# Nanobody variants against Ferroplasma ribonuclease P protein component 1

The target is ribonuclease P protein component 1 from Ferroplasma, possibly a single domain of it.

Target sequence: MNANEVYLMEFIGKNITVKNSHNIKNVGIKGKLIDETKNMMYIWNGSKICSIQKSGTIFGIEFNEGAHYDINGDAILIKPEDRTKEKRKIYKKLRGYESR

Starting nanobody, numbered sequentially along the chain: EVKLVESGGGLVQPGGSLRLSCAASGFTFSIATVAWYRQTPGKQRDLVADIFITGYTYYGDSVKGRFTISRDNTKNTVYLQMNSLKPEDTAVYYCTALLPASATSLLASRSWGQGTQVTVSS

Structure prediction before any mutation:
Amino acid sequence: MNANEVYLMEFIGKNITVKNSHNIKNVGIKGKLIDETKNMMYIWNGSKICSIQKSGTIFGIEFNEGAHYDINGDAILIKPEDRTKEKRKIYKKLRGYESR
Amino acid sequence: EVKLVESGGGLVQPGGSLRLSCAASGFTFSIATVAWYRQTPGKQRDLVADIFITGYTYYGDSVKGRFTISRDNTKNTVYLQMNSLKPEDTAVYYCTALLPASATSLLASRSWGQGTQVTVSS
Repeated sequence: MNANEVYLMEFIGKNITVKNSHNIKNVGIKGKLIDETKNMMYIWNGSKICSIQKSGTIFGIEFNEGAHYDINGDAILIKPEDRTKEKRKIYKKLRGYESR
Repeated sequence: EVKLVESGGGLVQPGGSLRLSCAASGFTFSIATVAWYRQTPGKQRDLVADIFITGYTYYGDSVKGRFTISRDNTKNTVYLQMNSLKPEDTAVYYCTALLPASATSLLASRSWGQGTQVTVSS
């Protein structure tokens, strides 16, 4: 699966990790994604619900077969139900990031 | 440019030990989450270990208790100590770095080294 296609998928119920963040206290939070809004991920870590802003955060999301994808939270500041129809907006943001 | 160079791979007997090193340059190492991944032919890359900027670590279930990831921010180096090696640990091991999300050009991409071969065989 193309890494960009992951951005259009449903994340609820997936194992998710905060891989890095400008808010350093969130780095390393891991659990099951139980809810998502335009700006936030809500992760159940086994004891509490952790409220994580998407902006400034890289998430690791684990899919079936143990496939691991890095998700740029800045690219998905969109309601999850709107991601497919706003596909061009997401891909435009991803294109604005250049790897050197 | 971002550069990651792995070393320390080789041939080792079952039960043996190896220590992998990864030298990093071209980015601010202290703010990167660094990881080791491994890949066998015909399979996808598997997460071996993460070490976060906070010092927290995560290990894949198959290596937990046997492998230890560590980092030295003064030397821009990450290590993987591999003990009690098994034939199923045979793979190419890759060092990776992941910077915080931002508007900069490296935001969405994990950087990868070229890999180092580890072979566990009698």

All structures and binding outcomes here are computer predictions, not measurements.

## p.Ala101Ser

The starting nanobody is the first baseline. Its Ala101, in CDR3, makes a backbone hydrogen bond to target His22 and rests against Gly56, Thr57 and Ile58. Swapped into the baseline, serine leaves predicted binding about the same.

Ser101 hydrogen-bonds to target Asn72 and Asp74 instead, and binder Phe52 picks up target Thr17. The new contacts probably just offset the lost ones. Alanine stays.

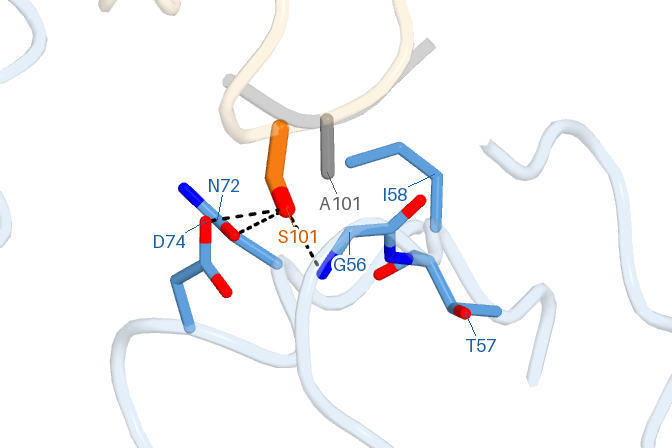
p.Ala101Ser, with the old side chain in gray, the new one in orange, and target Gly56, Thr57, Ile58, Asn72 and Asp74 in blue. Each close-up shows one of several predicted models, with close polar atoms joined by dashes; some don't hold up in repeat predictions, and the text doesn't count them.

## p.Thr54Met/p.Leu98Trp

Thr54 in CDR2 grazes target Ile24. Leu98 in CDR3 lies against target Lys19, Ile58 and Asp70 and makes a backbone hydrogen bond to Asn20. Computed binding is weaker for the pair.

The variant has no reliable bound structure and is dropped. Tryptophan may be too bulky for the leucine's site, but neither edit is tested alone.

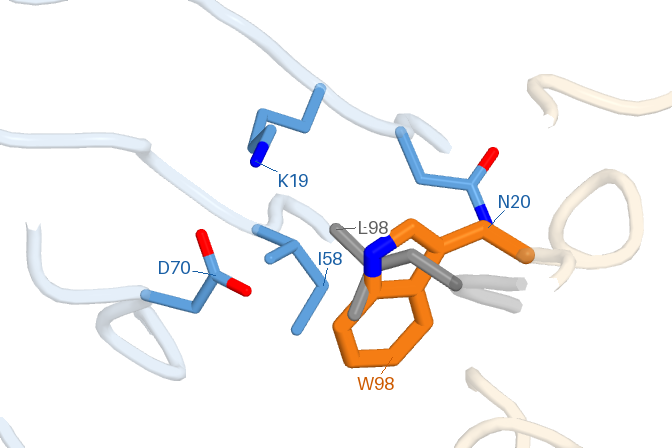
p.Leu98Trp with target Lys19, Asn20, Ile58 and Asp70.

## p.Tyr58Asp

Tyr58 in CDR2 hydrogen-bonds to the backbone of target Gly28 and leans on Lys30. In the prediction, aspartate appears to boost binding.

Asp58 stays against target Lys30 and forms a salt bridge with it. The charge pair likely outweighs the loss of both the Gly28 bond and binder Leu98's contact with target Asp70. The edit joins the baseline.

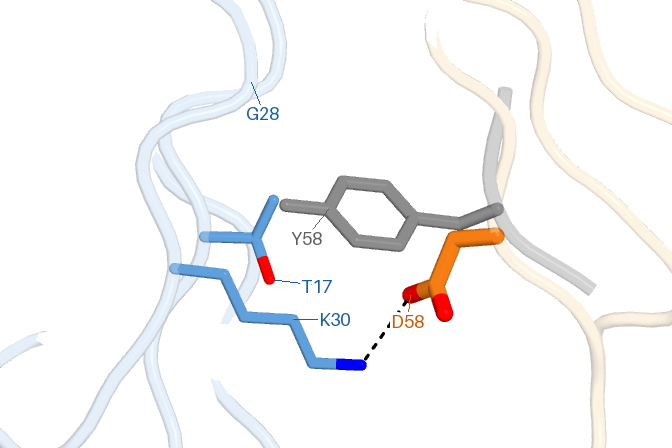
p.Tyr58Asp with target Thr17, Gly28 and Lys30.

## p.Leu107Val

Leu107 in CDR3 has no consistent contact with the target in this baseline. Per the model, valine probably leaves recognition intact.

Val107 only brushes target Tyr97, so the smaller side chain seems to gain and lose little. Leucine stays.

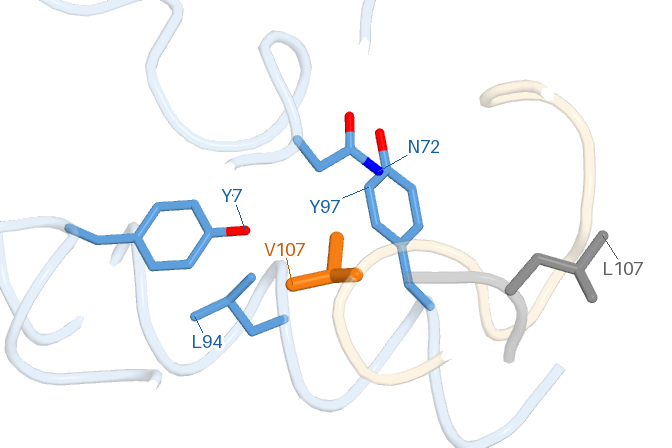
p.Leu107Val, with the old binder laid onto the new pose, beside target Tyr7, Asn72, Leu94 and Tyr97.

## p.Asp50Ala

Asp50 in CDR2 forms a salt bridge with target Lys19. With alanine there, predicted affinity worsens sharply.

No dependable complex emerges. Alanine cannot pair with the lysine's positive charge, and so large a loss from a single edit suggests that this bridge anchors the interface. Aspartate is kept.

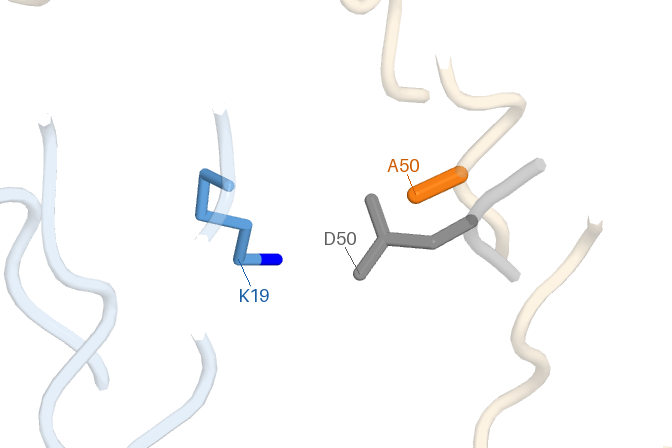
p.Asp50Ala with target Lys19.

## p.Thr54Asn

Binder Thr54 makes only glancing contact with target Ile24. Placed in the baseline, asparagine boosts predicted binding.

Asn54 hydrogen-bonds to the backbone of target Val27. Its amide reaches farther than threonine's hydroxyl, which probably lets it find a polar main-chain partner among hydrophobic side chains. The edit is carried forward.

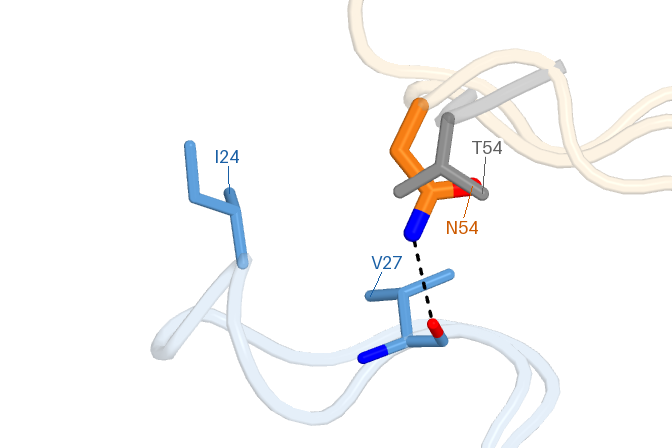
p.Thr54Asn with target Ile24 and Val27.

## p.Ile53Lys

Ile53 in CDR2 sits against target Ile24 and Val27. Computed binding is tighter with lysine.

Lys53 keeps the contact with target Ile24 and hydrogen-bonds to Asn20 and the Ser21 backbone. Binder Asn54 also settles against target Ile24 and bonds to its backbone. Lysine likely suits the site because its carbon chain can pack while its amine reaches polar groups. It enters the baseline.

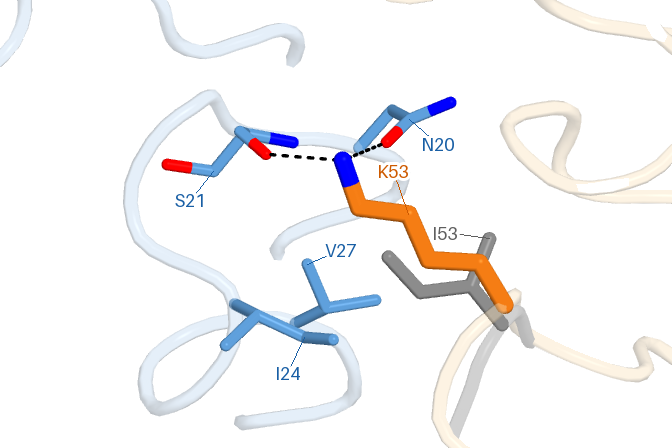
p.Ile53Lys with target Asn20, Ser21, Ile24 and Val27.

## p.Tyr56Met/p.Tyr59Ala

In CDR2, Tyr56 skims target Val27, while Tyr59 has no lasting target contact. As modelled, the pair appears to be neutral.

Met56 lies against target Gly28, Ala59 remains unengaged, and binder framework residue Leu47 meets target His68. Neither aromatic ring seems essential to the interface. The baseline is unchanged.

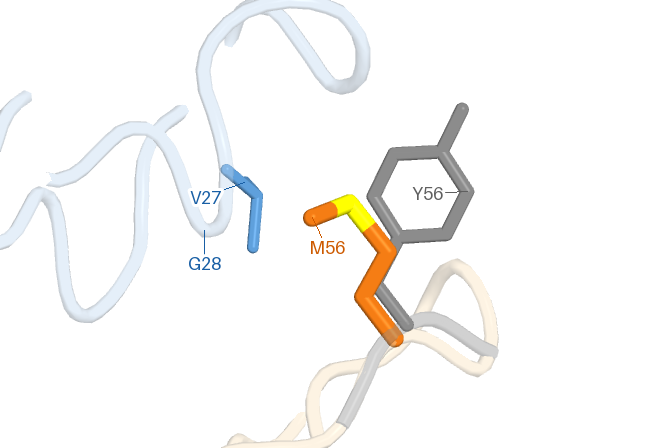
p.Tyr56Met with target Val27 and Gly28.

## p.Ala101Gly

In the current baseline, binder Ala101 rests on target Ile58. Per the model, glycine probably impairs recognition.

Gly101 only grazes target His22, Gly56, Asn72 and Asp74. Binder Asn54 loses its bond to target Ile24, and binder Arg110 loses both its salt bridge with target Asp70 and its proximity to the like-charged Lys19. Binder Thr33 gains contact with target Lys19 and Asn20. Removing the methyl group may both cost packing and loosen the loop, and the edit is dropped.

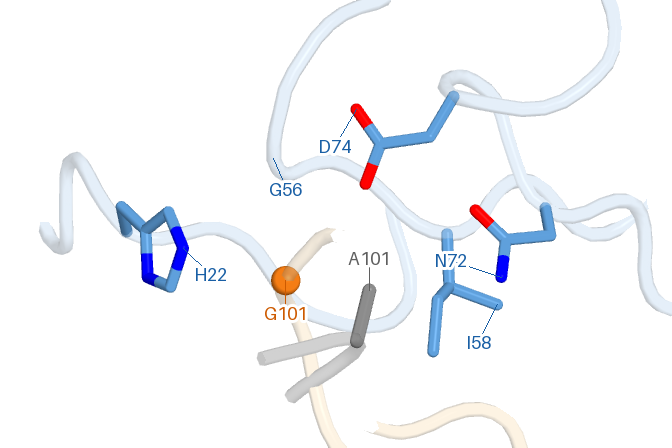
p.Ala101Gly with target His22, Gly56, Ile58, Asn72 and Asp74.

## p.Lys53Thr

Binder Lys53 bonds to target Asn20 and the Ser21 backbone while lying against Ile24. With threonine, predicted affinity worsens.

Thr53 makes only faint contact with target Asn20, Ile24 and Val27. It is probably too short to reach lysine's hydrogen-bond partners. Lysine stays.

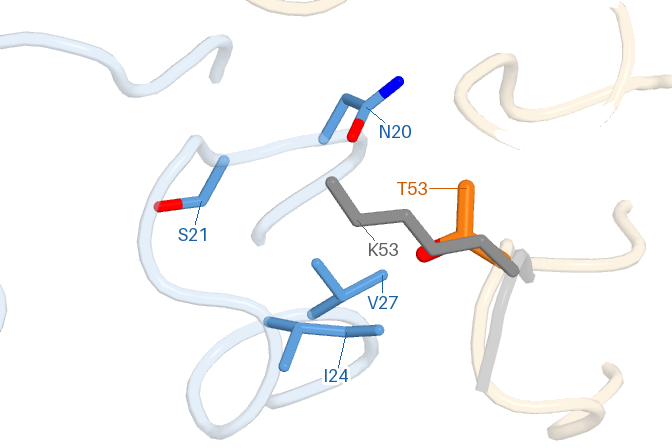
p.Lys53Thr with target Asn20, Ser21, Ile24 and Val27.

## p.Asn54Leu/p.Ser105Thr

Binder Asn54 bonds to the backbones of target Ile24 and Val27 and rests on Ile24. Ser105 in CDR3 brushes target Tyr97. Swapped into the baseline, the two edits severely impair predicted binding.

The binder cannot be placed with confidence. Leucine's side chain cannot form asparagine's hydrogen bonds, a plausible cause, though the threonine may contribute. Neither edit is kept.

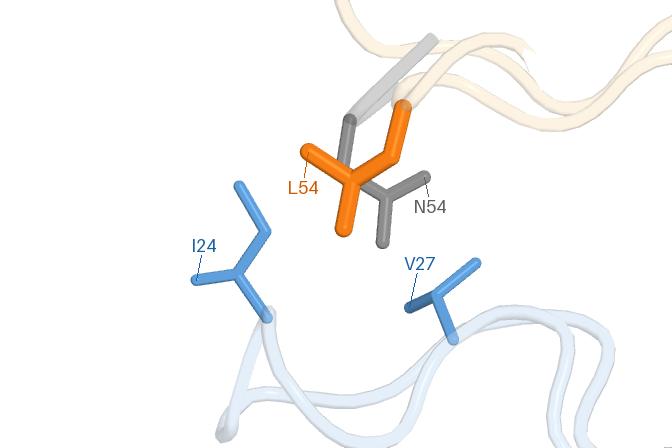
p.Asn54Leu with target Ile24 and Val27.

## p.Pro100Tyr/p.Leu106Trp

In CDR3, Pro100 lies against target Asn20. Binder Leu106 makes a backbone hydrogen bond to target Asn72 and contacts Asp74 and Tyr97. The computation gives weaker binding for this pair.

Tyr100 spreads over target Asn20, His22, Gly56 and Ile58, bonding to Asp74 and the Gly56 backbone. However, binder Trp106 loses the bond to target Asn72 and only skims Asp74 and Tyr97, while binder Ala101 leaves target Ile58. The two large rings may displace the loop at a cost the added contacts cannot repay. Both edits are dropped.

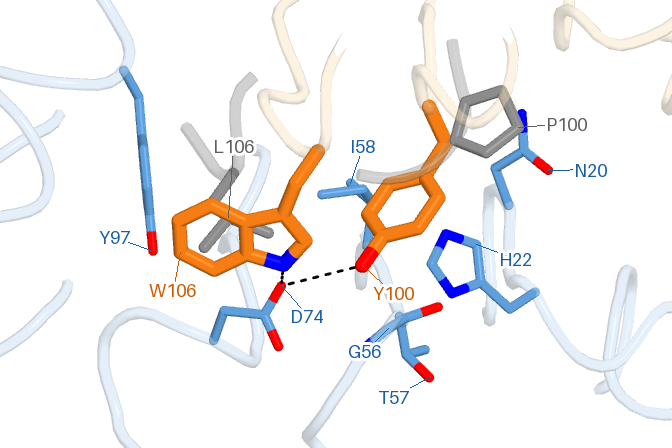
p.Pro100Tyr/p.Leu106Trp, with the old binder laid onto the new pose, beside target Asn20, His22, Gly56, Ile58, Asp74 and Tyr97.

## p.Tyr56Arg/p.Ala101Pro

Binder Tyr56 lightly touches target Val27, and binder Ala101 rests on target Ile58. In the prediction, the pair appears to boost binding.

Arg56 hydrogen-bonds to the backbone of target Val27 and lies over Gly28. Pro101 makes a backbone hydrogen bond to target His22 and fits against Gly56, Thr57 and Ile58, as alanine does in the starting design. Binder Pro100 also meets target His22. Proline may steady the loop while arginine adds a polar contact, but their shares cannot be separated. Both join the baseline.

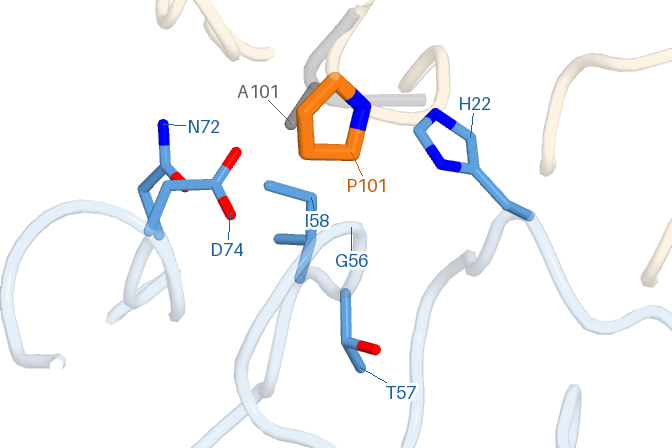
p.Ala101Pro with target His22, Gly56, Thr57, Ile58, Asn72 and Asp74.

## p.Asp50Tyr/p.Asp58Tyr

Binder Asp50 and Asp58 form salt bridges with target Lys19 and Lys30, respectively. Per the model, two tyrosines here probably impair recognition severely.

There is no trustworthy bound structure to inspect. Losing both charge pairs is the likely cause, in line with the single edits that favor aspartate at each position. The aspartates stay.

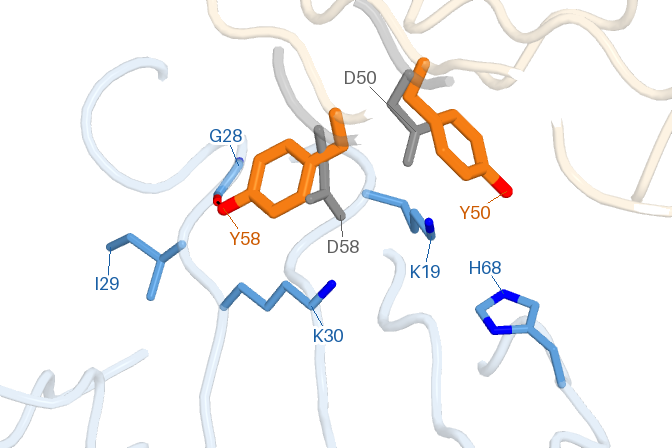
p.Asp50Tyr/p.Asp58Tyr with target Lys19, Gly28, Ile29, Lys30 and His68.

## p.Ser109Tyr

Ser109 in CDR3 makes no persistent contact with the target. With tyrosine, predicted affinity is maintained.

Tyr109 just reaches target Tyr97, apparently too lightly to matter. The baseline keeps serine.

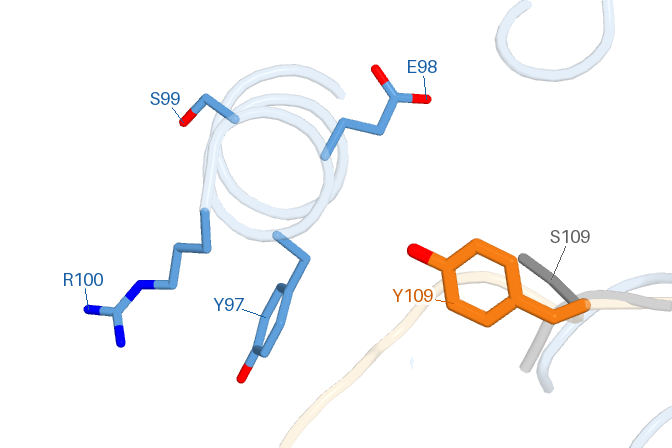
p.Ser109Tyr with target Tyr97, Glu98, Ser99 and Arg100.

## p.Leu98Met

Binder Leu98 sits against target Lys19 and Ile58, with a backbone hydrogen bond to Asn20. Placed in the baseline, methionine does not appreciably alter predicted binding.

Met98 preserves these contacts and adds target Asp70. A flexible hydrophobic side chain of similar size seems to serve equally well. Leucine is retained.

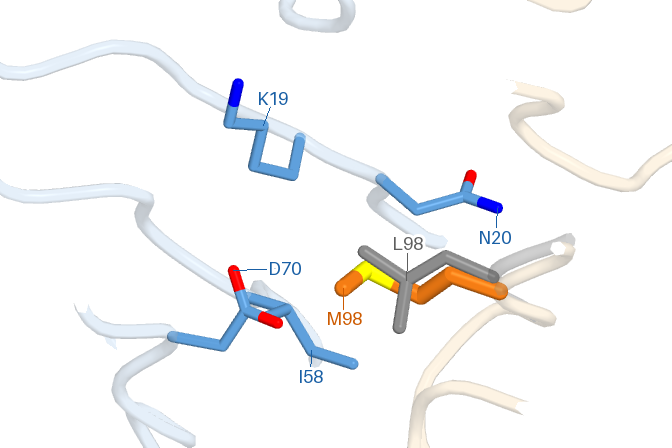
p.Leu98Met with target Lys19, Asn20, Ile58 and Asp70.

## p.Asn54Ile/p.Ala108Phe

Binder Asn54 lies against target Ile24 and bonds to the Ile24 and Val27 backbones. Ala108 in CDR3 contacts target Ile58. Computed binding is weaker with the two edits.

Ile54 still meets target Ile24 but makes neither hydrogen bond, while binder Phe108 covers target Ile58, Asp70, Ile71 and Asn72. The lost bonds may outweigh the wider packing, although the phenylalanine could carry its own cost. The variant is dropped.

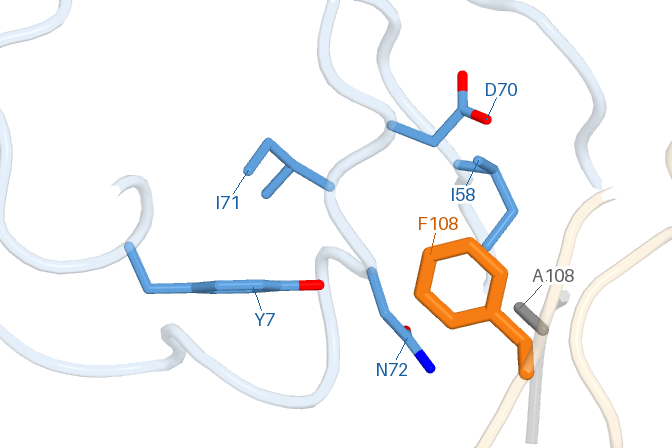
p.Ala108Phe with target Tyr7, Ile58, Asp70, Ile71 and Asn72.

## p.Lys53Tyr

Binder Lys53 contacts target Ile24 and hydrogen-bonds to Asn20 and the Ser21 backbone. As modelled, tyrosine appears to be neutral.

Tyr53 keeps the bond to target Ser21 and lies against Asn20, Ile24 and Val27. Lysine and tyrosine both make that bond, whereas isoleucine and threonine do not, so length and a polar tip probably matter more than charge. Lysine remains.

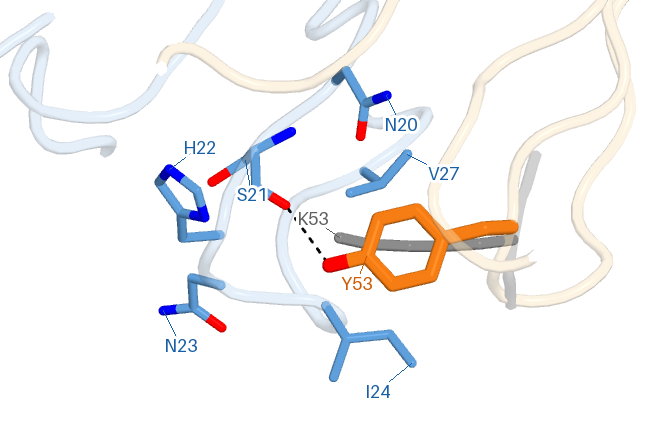
p.Lys53Tyr with target Asn20, Ser21, His22, Asn23, Ile24 and Val27.

## p.Ile53Lys/p.Thr54Asn/p.Tyr56Arg/p.Tyr58Asp/p.Ala101Pro

The best design overall combines these five edits, four in CDR2 and one in CDR3. It is predicted to bind far better than the start, and its interface is modelled with confidence.

Final sequence: EVKLVESGGGLVQPGGSLRLSCAASGFTFSIATVAWYRQTPGKQRDLVADIFKNGRTDYGDSVKGRFTISRDNTKNTVYLQMNSLKPEDTAVYYCTALLPPSATSLLASRSWGQGTQVTVSS

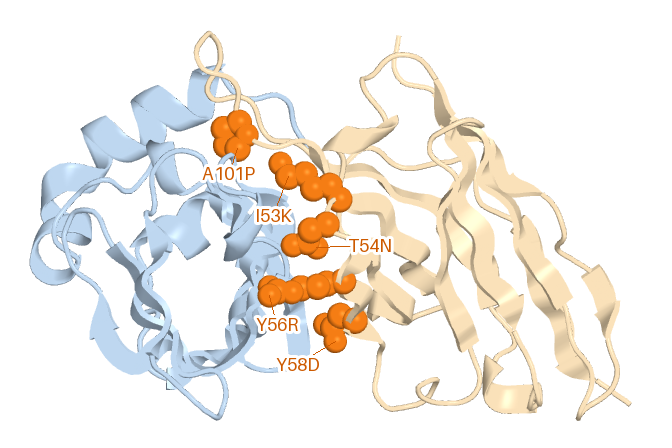
The whole final complex, with the target in pale blue, the binder in pale orange and the side chains that differ from the start as orange spheres.

## What this target wants from a binder

The predictions favor acidic side chains opposite the target's lysines: binder Asp50 for target Lys19, and binder Asp58 for target Lys30. They also favor CDR2 side chains that hydrogen-bond to the target's backbone between those lysines. Binder position 53 does best with a long, polar-tipped residue, lysine or tyrosine, that reaches target Ser21. Position 54 does best with asparagine, which bonds to target Ile24 and Val27. Binder Arg56 fits this pattern, though its benefit is seen only together with Pro101.

In CDR3, the predictions favor modestly sized side chains around target Ile58. Leucine or methionine serves at binder position 98. At 101, serine matches alanine, and proline belongs to a favorable pair. Binder Pro100 and Leu106 extend the interface toward target His22 and Tyr97, respectively. Binder Ile31, Thr33, Phe52 and Arg110 also contact the target but are never varied, so their preferences are unknown. The edits tried at binder positions 59, 107 and 109 make little difference.

The predictions disfavor removing either aspartate, a short side chain at binder position 53, and glycine at 101. Hydrophobic replacements at 54 and large aromatic rings at 98, 100, 106 or 108 also warrant caution, although each appears only in a double edit and cannot be blamed alone.